# Shaping a nanobody for a barstar family protein

A tryptophan stands out on the helical face of this target, a barstar family protein from Pseudomonas. Around it lie a second tryptophan, two leucines and several aspartates. All structures and binding outcomes described here are computed, with nothing measured.

Target sequence: MDNLLAMHLLADKHRCGVFRVHQESQPAPSPLILLKPLSPERLDHDGLLDALAKALDFPAYFGRNWDAAWDCLTELSWPGDQLLVLSLSIDVETSHDAGDLRLFFDLINDACDYWAQRGRGLCLLVTSEPCDQPVLEKLPWLA

Starting nanobody: QVQLVESGGGLVQPGRSLRLSCAASGYTISNRRMAWYRQAPGKQRELVASISSYGDTDYADSVKGRFTISRDNGKNTVYLQMNSLKPEDTAVYYCNVMWRSYWGQGTQVTVSS

Folding the sequences together gives this model.
Amino acid sequence: MDNLLAMHLLADKHRCGVFRVHQESQPAPSPLILLKPLSPERLDHDGLLDALAKALDFPAYFGRNWDAAWDCLTELSWPGDQLLVLSLSIDVETSHDAGDLRLFFDLINDACDYWAQRGRGLCLLVTSEPCDQPVLEKLPWLA
Amino acid sequence: QVQLVESGGGLVQPGRSLRLSCAASGYTISNRRMAWYRQAPGKQRELVASISSYGDTDYADSVKGRFTISRDNGKNTVYLQMNSLKPEDTAVYYCNVMWRSYWGQGTQVTVSS
């Protein structure tokens, strides 16, 4: 994701969402991009929620479930002139639960919609190795 | 007070169809992902289908191609069209506002010869 694409997403926040990106198109911090990398130890319920909580500084009372994560995702605060960008790299060697990943992508997509309706841009960018993993087939590519 | 009321269940023969409805009151569902779950006796509740606020759908592999989730935001209602019903579809069906603990009492679907 470059600054031009970030400017376009900030101008039309309903285009924000969960996307696949190629290695060469990975995001970097900039005046327009607030980057929060996710570093889950496992790609399952607990691993994804712990990574999200760490990256976004969820409060200590975070209940470590999908409902609690939704509450925290809808209470975020960041500068309105920045696109909040989460990044996730999926390695074929990393253990994963396909059902949990699908729920996670739905959770984040719903949060993106929530914030777009409130004039804020949130995205999740997913890079994978290999790039054609079945769990990612429903995610659109970010150009 | 948030209420979700499921209806449309019943006893049907294999291969037949049912349409479930979920009417919400005390809560506007138009901006929320809605879901249908089911629970067979002695089993865990499982996700059957979900629909985003924009109409994007997802289905459990066991029902894909046979079931269709839809919504009518003007009526604050979610539907589940269930075609080609099988005995293994027998369960209590619940609607849910995803990421919330708002559940209805469920509607029984029984598929038997």

Residues are numbered sequentially along each chain, without antibody numbering. Every replacement is in the nanobody, and each variant is compared with the reference, the best design so far.

## 1. Arg33 and Tyr54

Problem: What does phenylalanine do in place of both Arg33 and Tyr54?

Solution: The variant is predicted to bind worse and has no reliable pose. Arg33, in CDR1, forms salt bridges with the target's Asp106 and Asp110, which a neutral ring cannot do. Tyr54, in CDR2, only grazes the target's Asp113.

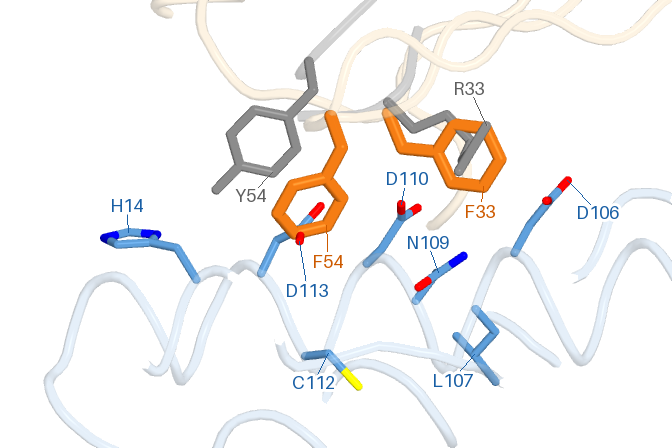
Phenylalanine in place of Arg33 and Tyr54, overlaid on the reference pose near target Asp106, Asp110 and Asp113, with old side chains gray, new ones orange and target residues blue. Only one of the repeated predictions is pictured each time, with dashes for its possible hydrogen bonds; a bond that most other predictions lack is treated as absent in the text.

## 2. Arg33 and Trp99

Problem: How does tyrosine in place of Arg33 fare with phenylalanine in place of Trp99?

Solution: The modelled interface deteriorates, and the pose becomes uncertain. Trp99, in CDR3, rests against the target's Trp66, Trp70, Leu103, Asp106 and Leu107 and hydrogen-bonds to Asp110. The pair removes both its indole ring and the charge of Arg33.

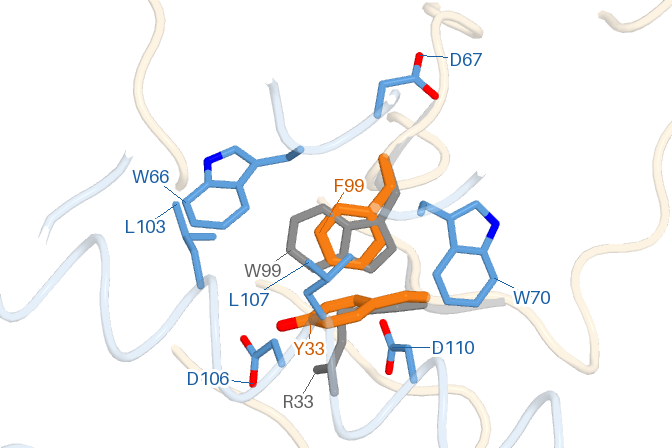
Tyrosine in place of Arg33 and phenylalanine in place of Trp99, overlaid on the reference pose near target Trp66, Trp70 and Asp110.

## 3. Asp58

Problem: What follows from leucine in place of Asp58?

Solution: This is computed to be unfavorable, with no dependable pose. Asp58, in CDR2, lies near the target's similarly charged Asp106 but forms a salt bridge with its Lys138. Leucine removes repulsion and attraction alike, and may be too hydrophobic for these surroundings.

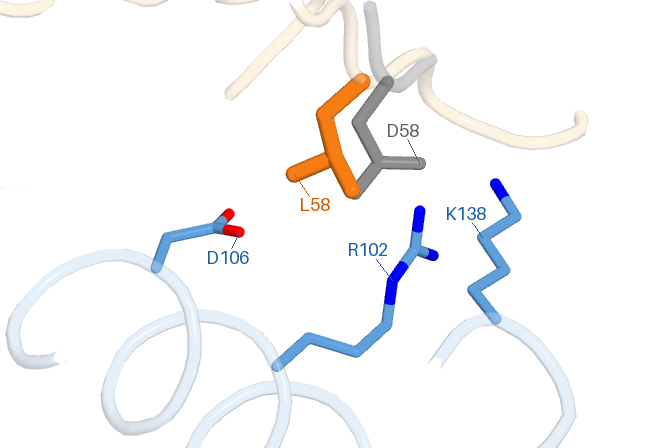
Leucine in place of Asp58, with target Arg102, Asp106 and Lys138.

## 4. Trp99

Problem: What about phenylalanine in place of Trp99 alone?

Solution: Predicted binding is worse, and the nanobody cannot be placed with confidence. The smaller ring probably covers less of the target's tryptophans and leucines, and it has no NH to offer the target's Asp110.

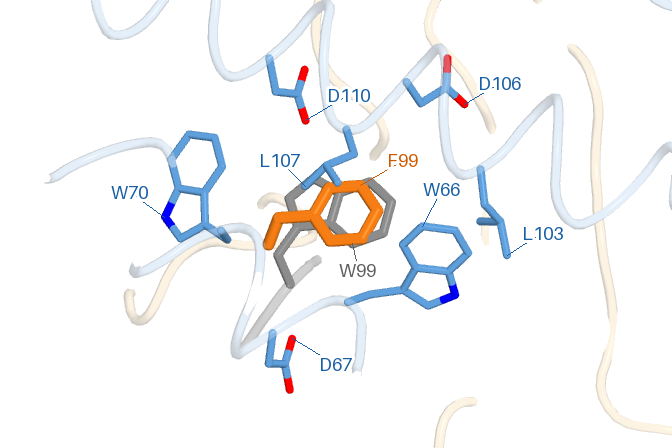
Phenylalanine in place of Trp99, with target Trp66, Trp70, Leu107 and Asp110.

## 5. Arg33 and Arg100

Problem: What comes of lysine in place of Arg33 and tyrosine in place of Arg100?

Solution: The combination is computed to be unfavorable and leaves the pose unresolved. Lysine keeps the charge but may span the target's Asp106 and Asp110 less well than arginine's broad tip. Tyrosine cannot keep the salt bridge from Arg100, in CDR3, to the target's Asp71. Either could be responsible.

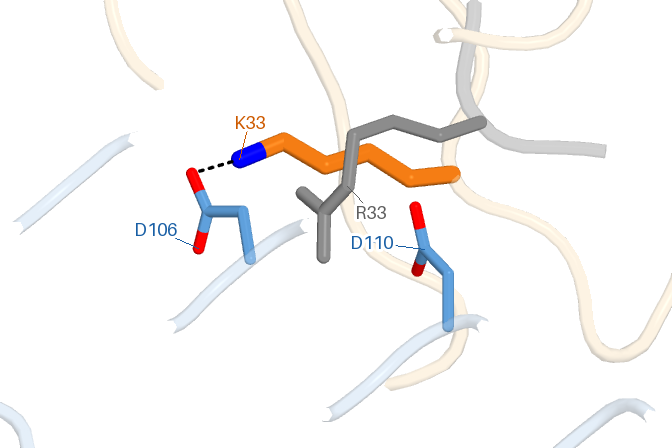
Lysine in place of Arg33, with target Asp106 and Asp110.

## 6. Arg33 and Trp99

Problem: What happens with asparagine in place of Arg33 and isoleucine in place of Trp99?

Solution: The variant is expected to bind worse, and no trustworthy pose emerges. Asparagine is short and neutral, while isoleucine has neither a broad ring nor a side-chain donor. Both plausibly loosen the hold around the target's Asp106 and Asp110.

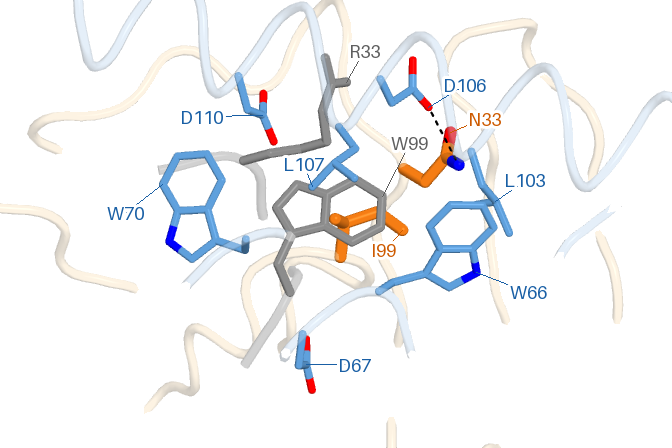
Asparagine in place of Arg33 and isoleucine in place of Trp99, with target Trp70, Asp106 and Asp110.

## 7. Asn31 and Ser101

Problem: How do aspartate in place of Asn31 and glutamine in place of Ser101 fare?

Solution: The modelled interface improves, and this variant becomes the reference. Position 31, in CDR1, still brushes the target's Gln117, and position 101, in CDR3, still hydrogen-bonds to its Asp67. The nanobody's Lys64 now approaches the target's similarly charged Arg102. These contacts do not explain the gain.

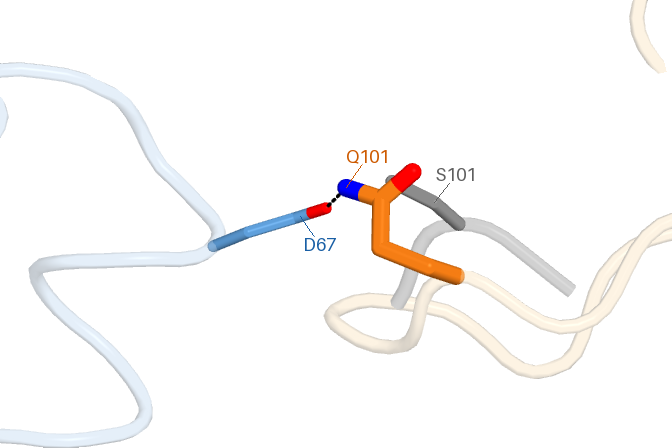
Glutamine in place of Ser101, with target Asp67.

## 8. Trp99

Problem: What is the effect of glutamate in place of Trp99?

Solution: The variant is predicted to bind far worse, without a credible pose. Glutamate gives up the indole's packing and would bring negative charge into a hydrophobic patch bordered by the target's Asp106 and Asp110, a likely double penalty.

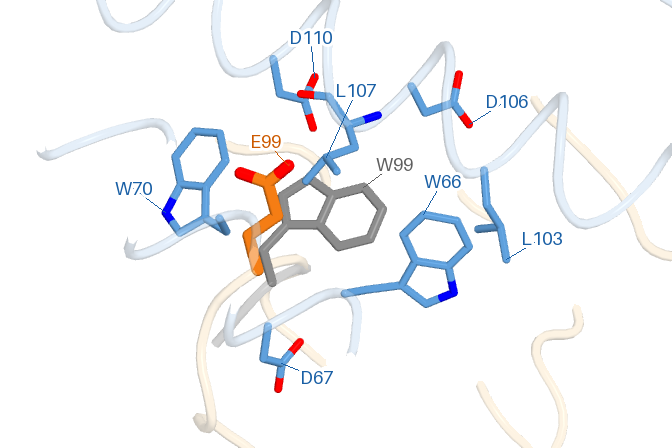
Glutamate in place of Trp99, overlaid on the reference pose near target Trp66, Trp70, Asp106 and Asp110.

## 9. Arg33 and Tyr54

Problem: What results from tyrosine in place of Arg33 and glycine in place of Tyr54?

Solution: The modelled interface deteriorates sharply, leaving the pose in doubt. Tyrosine cannot form salt bridges with the target's Asp106 and Asp110. Glycine removes a ring lightly touching the target's Asp113 and may also make CDR2 more flexible.

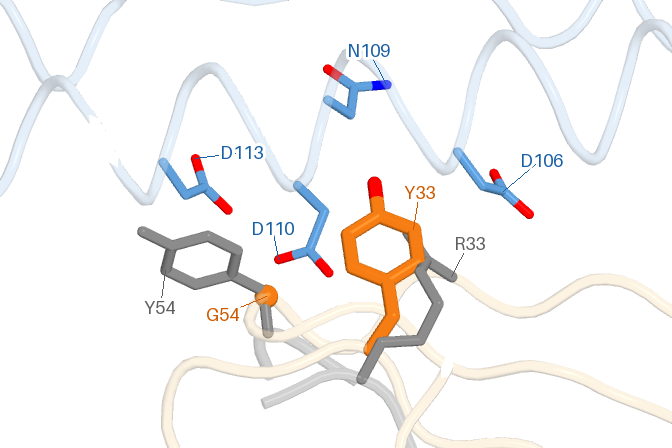
Tyrosine in place of Arg33 and glycine in place of Tyr54, with target Asp106, Asp110 and Asp113.

## 10. Asp58

Problem: What does threonine do in place of Asp58?

Solution: It is computed to be unfavorable, with no settled pose. In this reference, Asp58 shows only its nearness to the target's Asp106, without the Lys138 salt bridge. Removing a like charge would seem helpful, so the contacts leave this result unexplained.

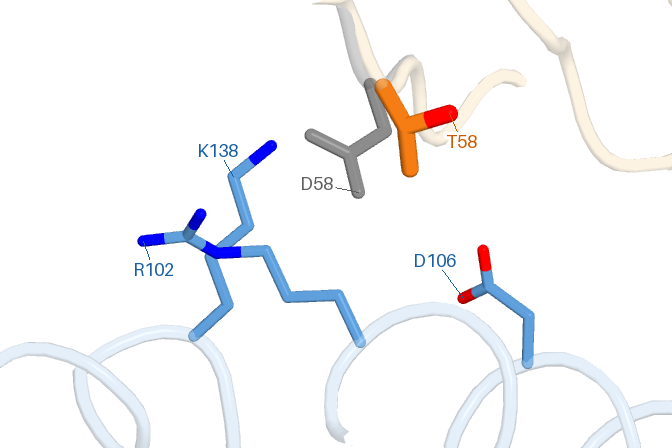
Threonine in place of Asp58, overlaid on the reference pose near target Arg102, Asp106 and Lys138.

## 11. Asp31 and Thr57

Problem: What about tyrosine in place of Asp31 with valine in place of Thr57?

Solution: Predicted binding is much worse, and the pose is unreliable. Asp31 only skims the target's Gln117. Thr57, in CDR2, hydrogen-bonds to the target's Lys138 through its backbone, which valine could also do. The cause is unclear.

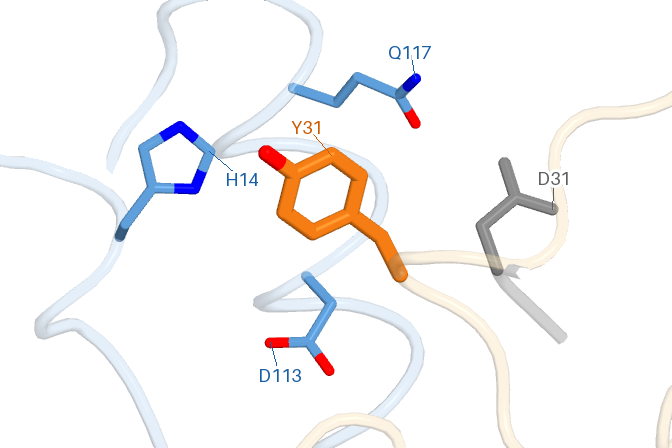
Tyrosine in place of Asp31, with target His14, Asp113 and Gln117.

## 12. Arg32

Problem: What follows from valine in place of Arg32?

Solution: The replacement is computed to be favorable and is carried forward. Arg32, in CDR1, lightly touches the target's Trp70, whereas valine makes no lasting contact. The nanobody's framework Asp61 gains a salt bridge with the target's Arg102, and its Lys64 no longer sits near that arginine. Arg100 loses its bridge to the target's Asp71. The benefit may be indirect, through a shift in how the nanobody sits.

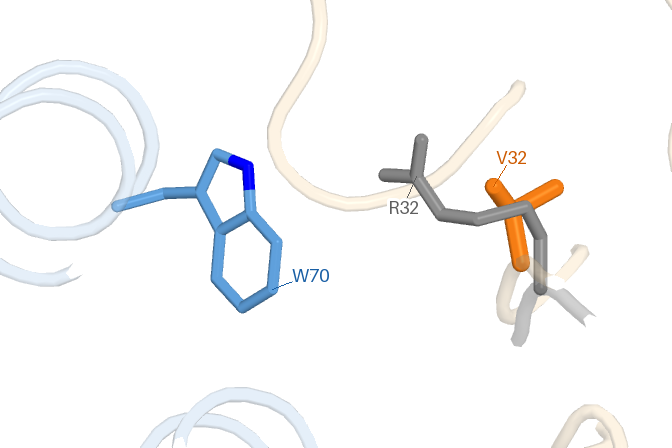
Valine in place of Arg32, with target Trp70.

## 13. Ser52 and Arg100

Problem: What comes of alanine in place of Ser52 and threonine in place of Arg100?

Solution: This variant is predicted to bind better and becomes the reference. In CDR2, Ala52 grazes the target's Asp110, where serine had no stable contact. Thr100 trades arginine's packing against the target's Trp70 for a light touch on Asp67. The nanobody's Tyr54 now packs against the target's Asn109 and hydrogen-bonds to Asp110, including its backbone. The smaller side chains may let Tyr54 settle in, though neither can be credited alone.

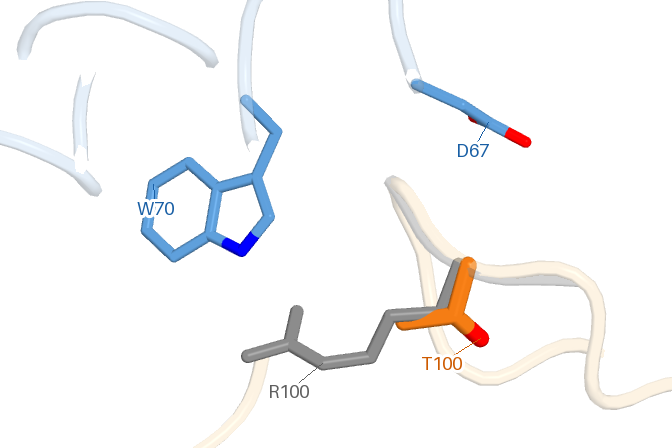
Threonine in place of Arg100, with target Asp67 and Trp70.

## 14. Ser53 and Tyr54

Problem: How do histidine in place of Ser53 and phenylalanine in place of Tyr54 fare?

Solution: The modelled interface deteriorates greatly. His53 packs against the target's Asp113 without serine's hydrogen bond. Phe54, lacking a hydroxyl, loses the bonds to the target's Asp110 and the packing on Asn109, and only brushes Asp113. Lost hydrogen bonding is the likely cost.

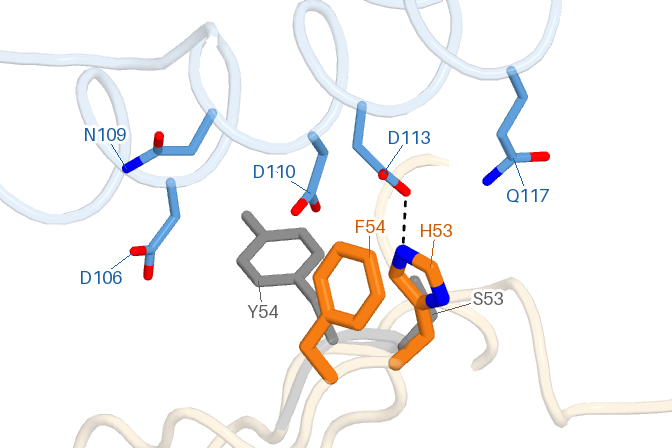
Histidine in place of Ser53 and phenylalanine in place of Tyr54, with target Asn109, Asp110 and Asp113.

## 15. Tyr54 and Trp99

Problem: What happens with phenylalanine in place of both Tyr54 and Trp99?

Solution: The pair is computed to be strongly unfavorable, with no convincing pose. Both positions stay aromatic, but each loses the group that can donate a hydrogen bond to the target's Asp110. Rings alone appear insufficient.

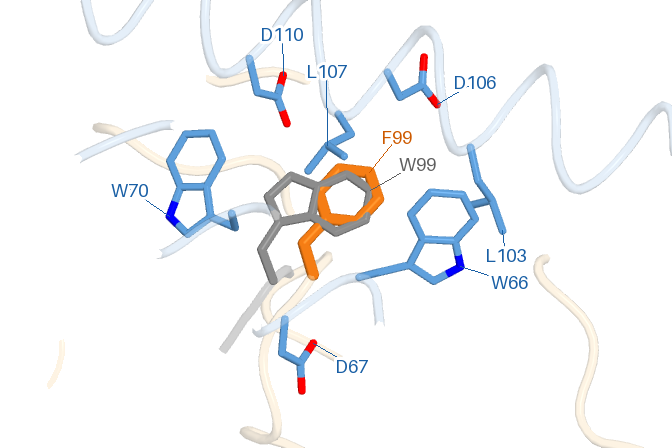
Phenylalanine in place of Trp99, with target Trp66, Trp70 and Asp110.

## 16. Tyr54 and Asp58

Problem: What results from glutamine in place of Tyr54 and glutamate in place of Asp58?

Solution: The variant is predicted to bind worse. Glu58 forms a salt bridge with the target's Lys138 while staying near Asp106. Gln54 only skims the target's Asp113, giving up tyrosine's packing and its bonds to Asp110. That loss may outweigh the new bridge.

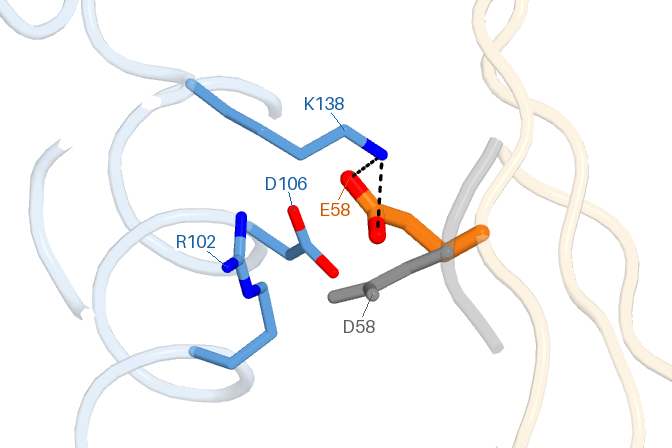
Glutamate in place of Asp58, with target Arg102, Asp106 and Lys138.

## What this target wants

Variant 13 is the best overall, carrying Asp31, Val32, Ala52, Thr100 and Gln101. It is predicted to bind far better than the starting nanobody, with a confidently modelled interface.

Final nanobody: QVQLVESGGGLVQPGRSLRLSCAASGYTISDVRMAWYRQAPGKQRELVASIASYGDTDYADSVKGRFTISRDNGKNTVYLQMNSLKPEDTAVYYCNVMWTQYWGQGTQVTVSS

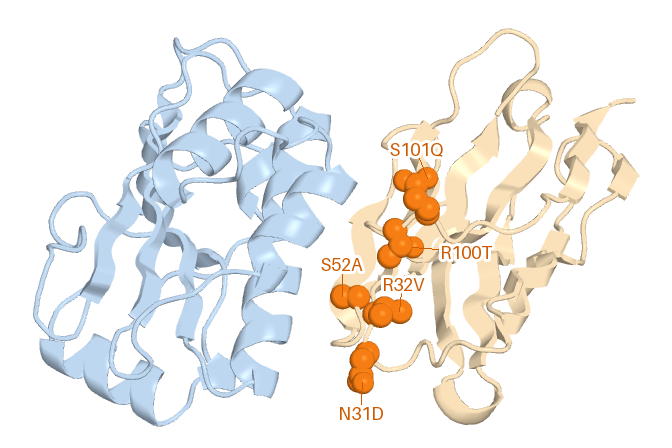
The final complex, with the target pale blue, the nanobody pale orange and the side chains that differ from the start as orange spheres.

The predictions favor tryptophan at nanobody position 99, covering the target's Trp66, Trp70, Leu103 and Leu107. Trp99, Arg33 and Tyr54 converge on the target's Asp110 with hydrogen-bond donors and positive charge, and Arg33 also pairs with Asp106. Arg33 and Tyr54 were only replaced alongside other residues, so their individual importance is inferred.

Around this core, the favored design has polar Ser53 and Gln101 bonding to the target's Asp113 and Asp67, Thr57's backbone bonding to Lys138, and Asp61 pairing with Arg102. It has compact side chains at nanobody positions 32, 52 and 100.

The predictions argue against smaller or acidic residues at position 99, against stripping away the donors around the target's Asp110, and against leucine or threonine in place of the nanobody's Asp58, despite the like charge nearby.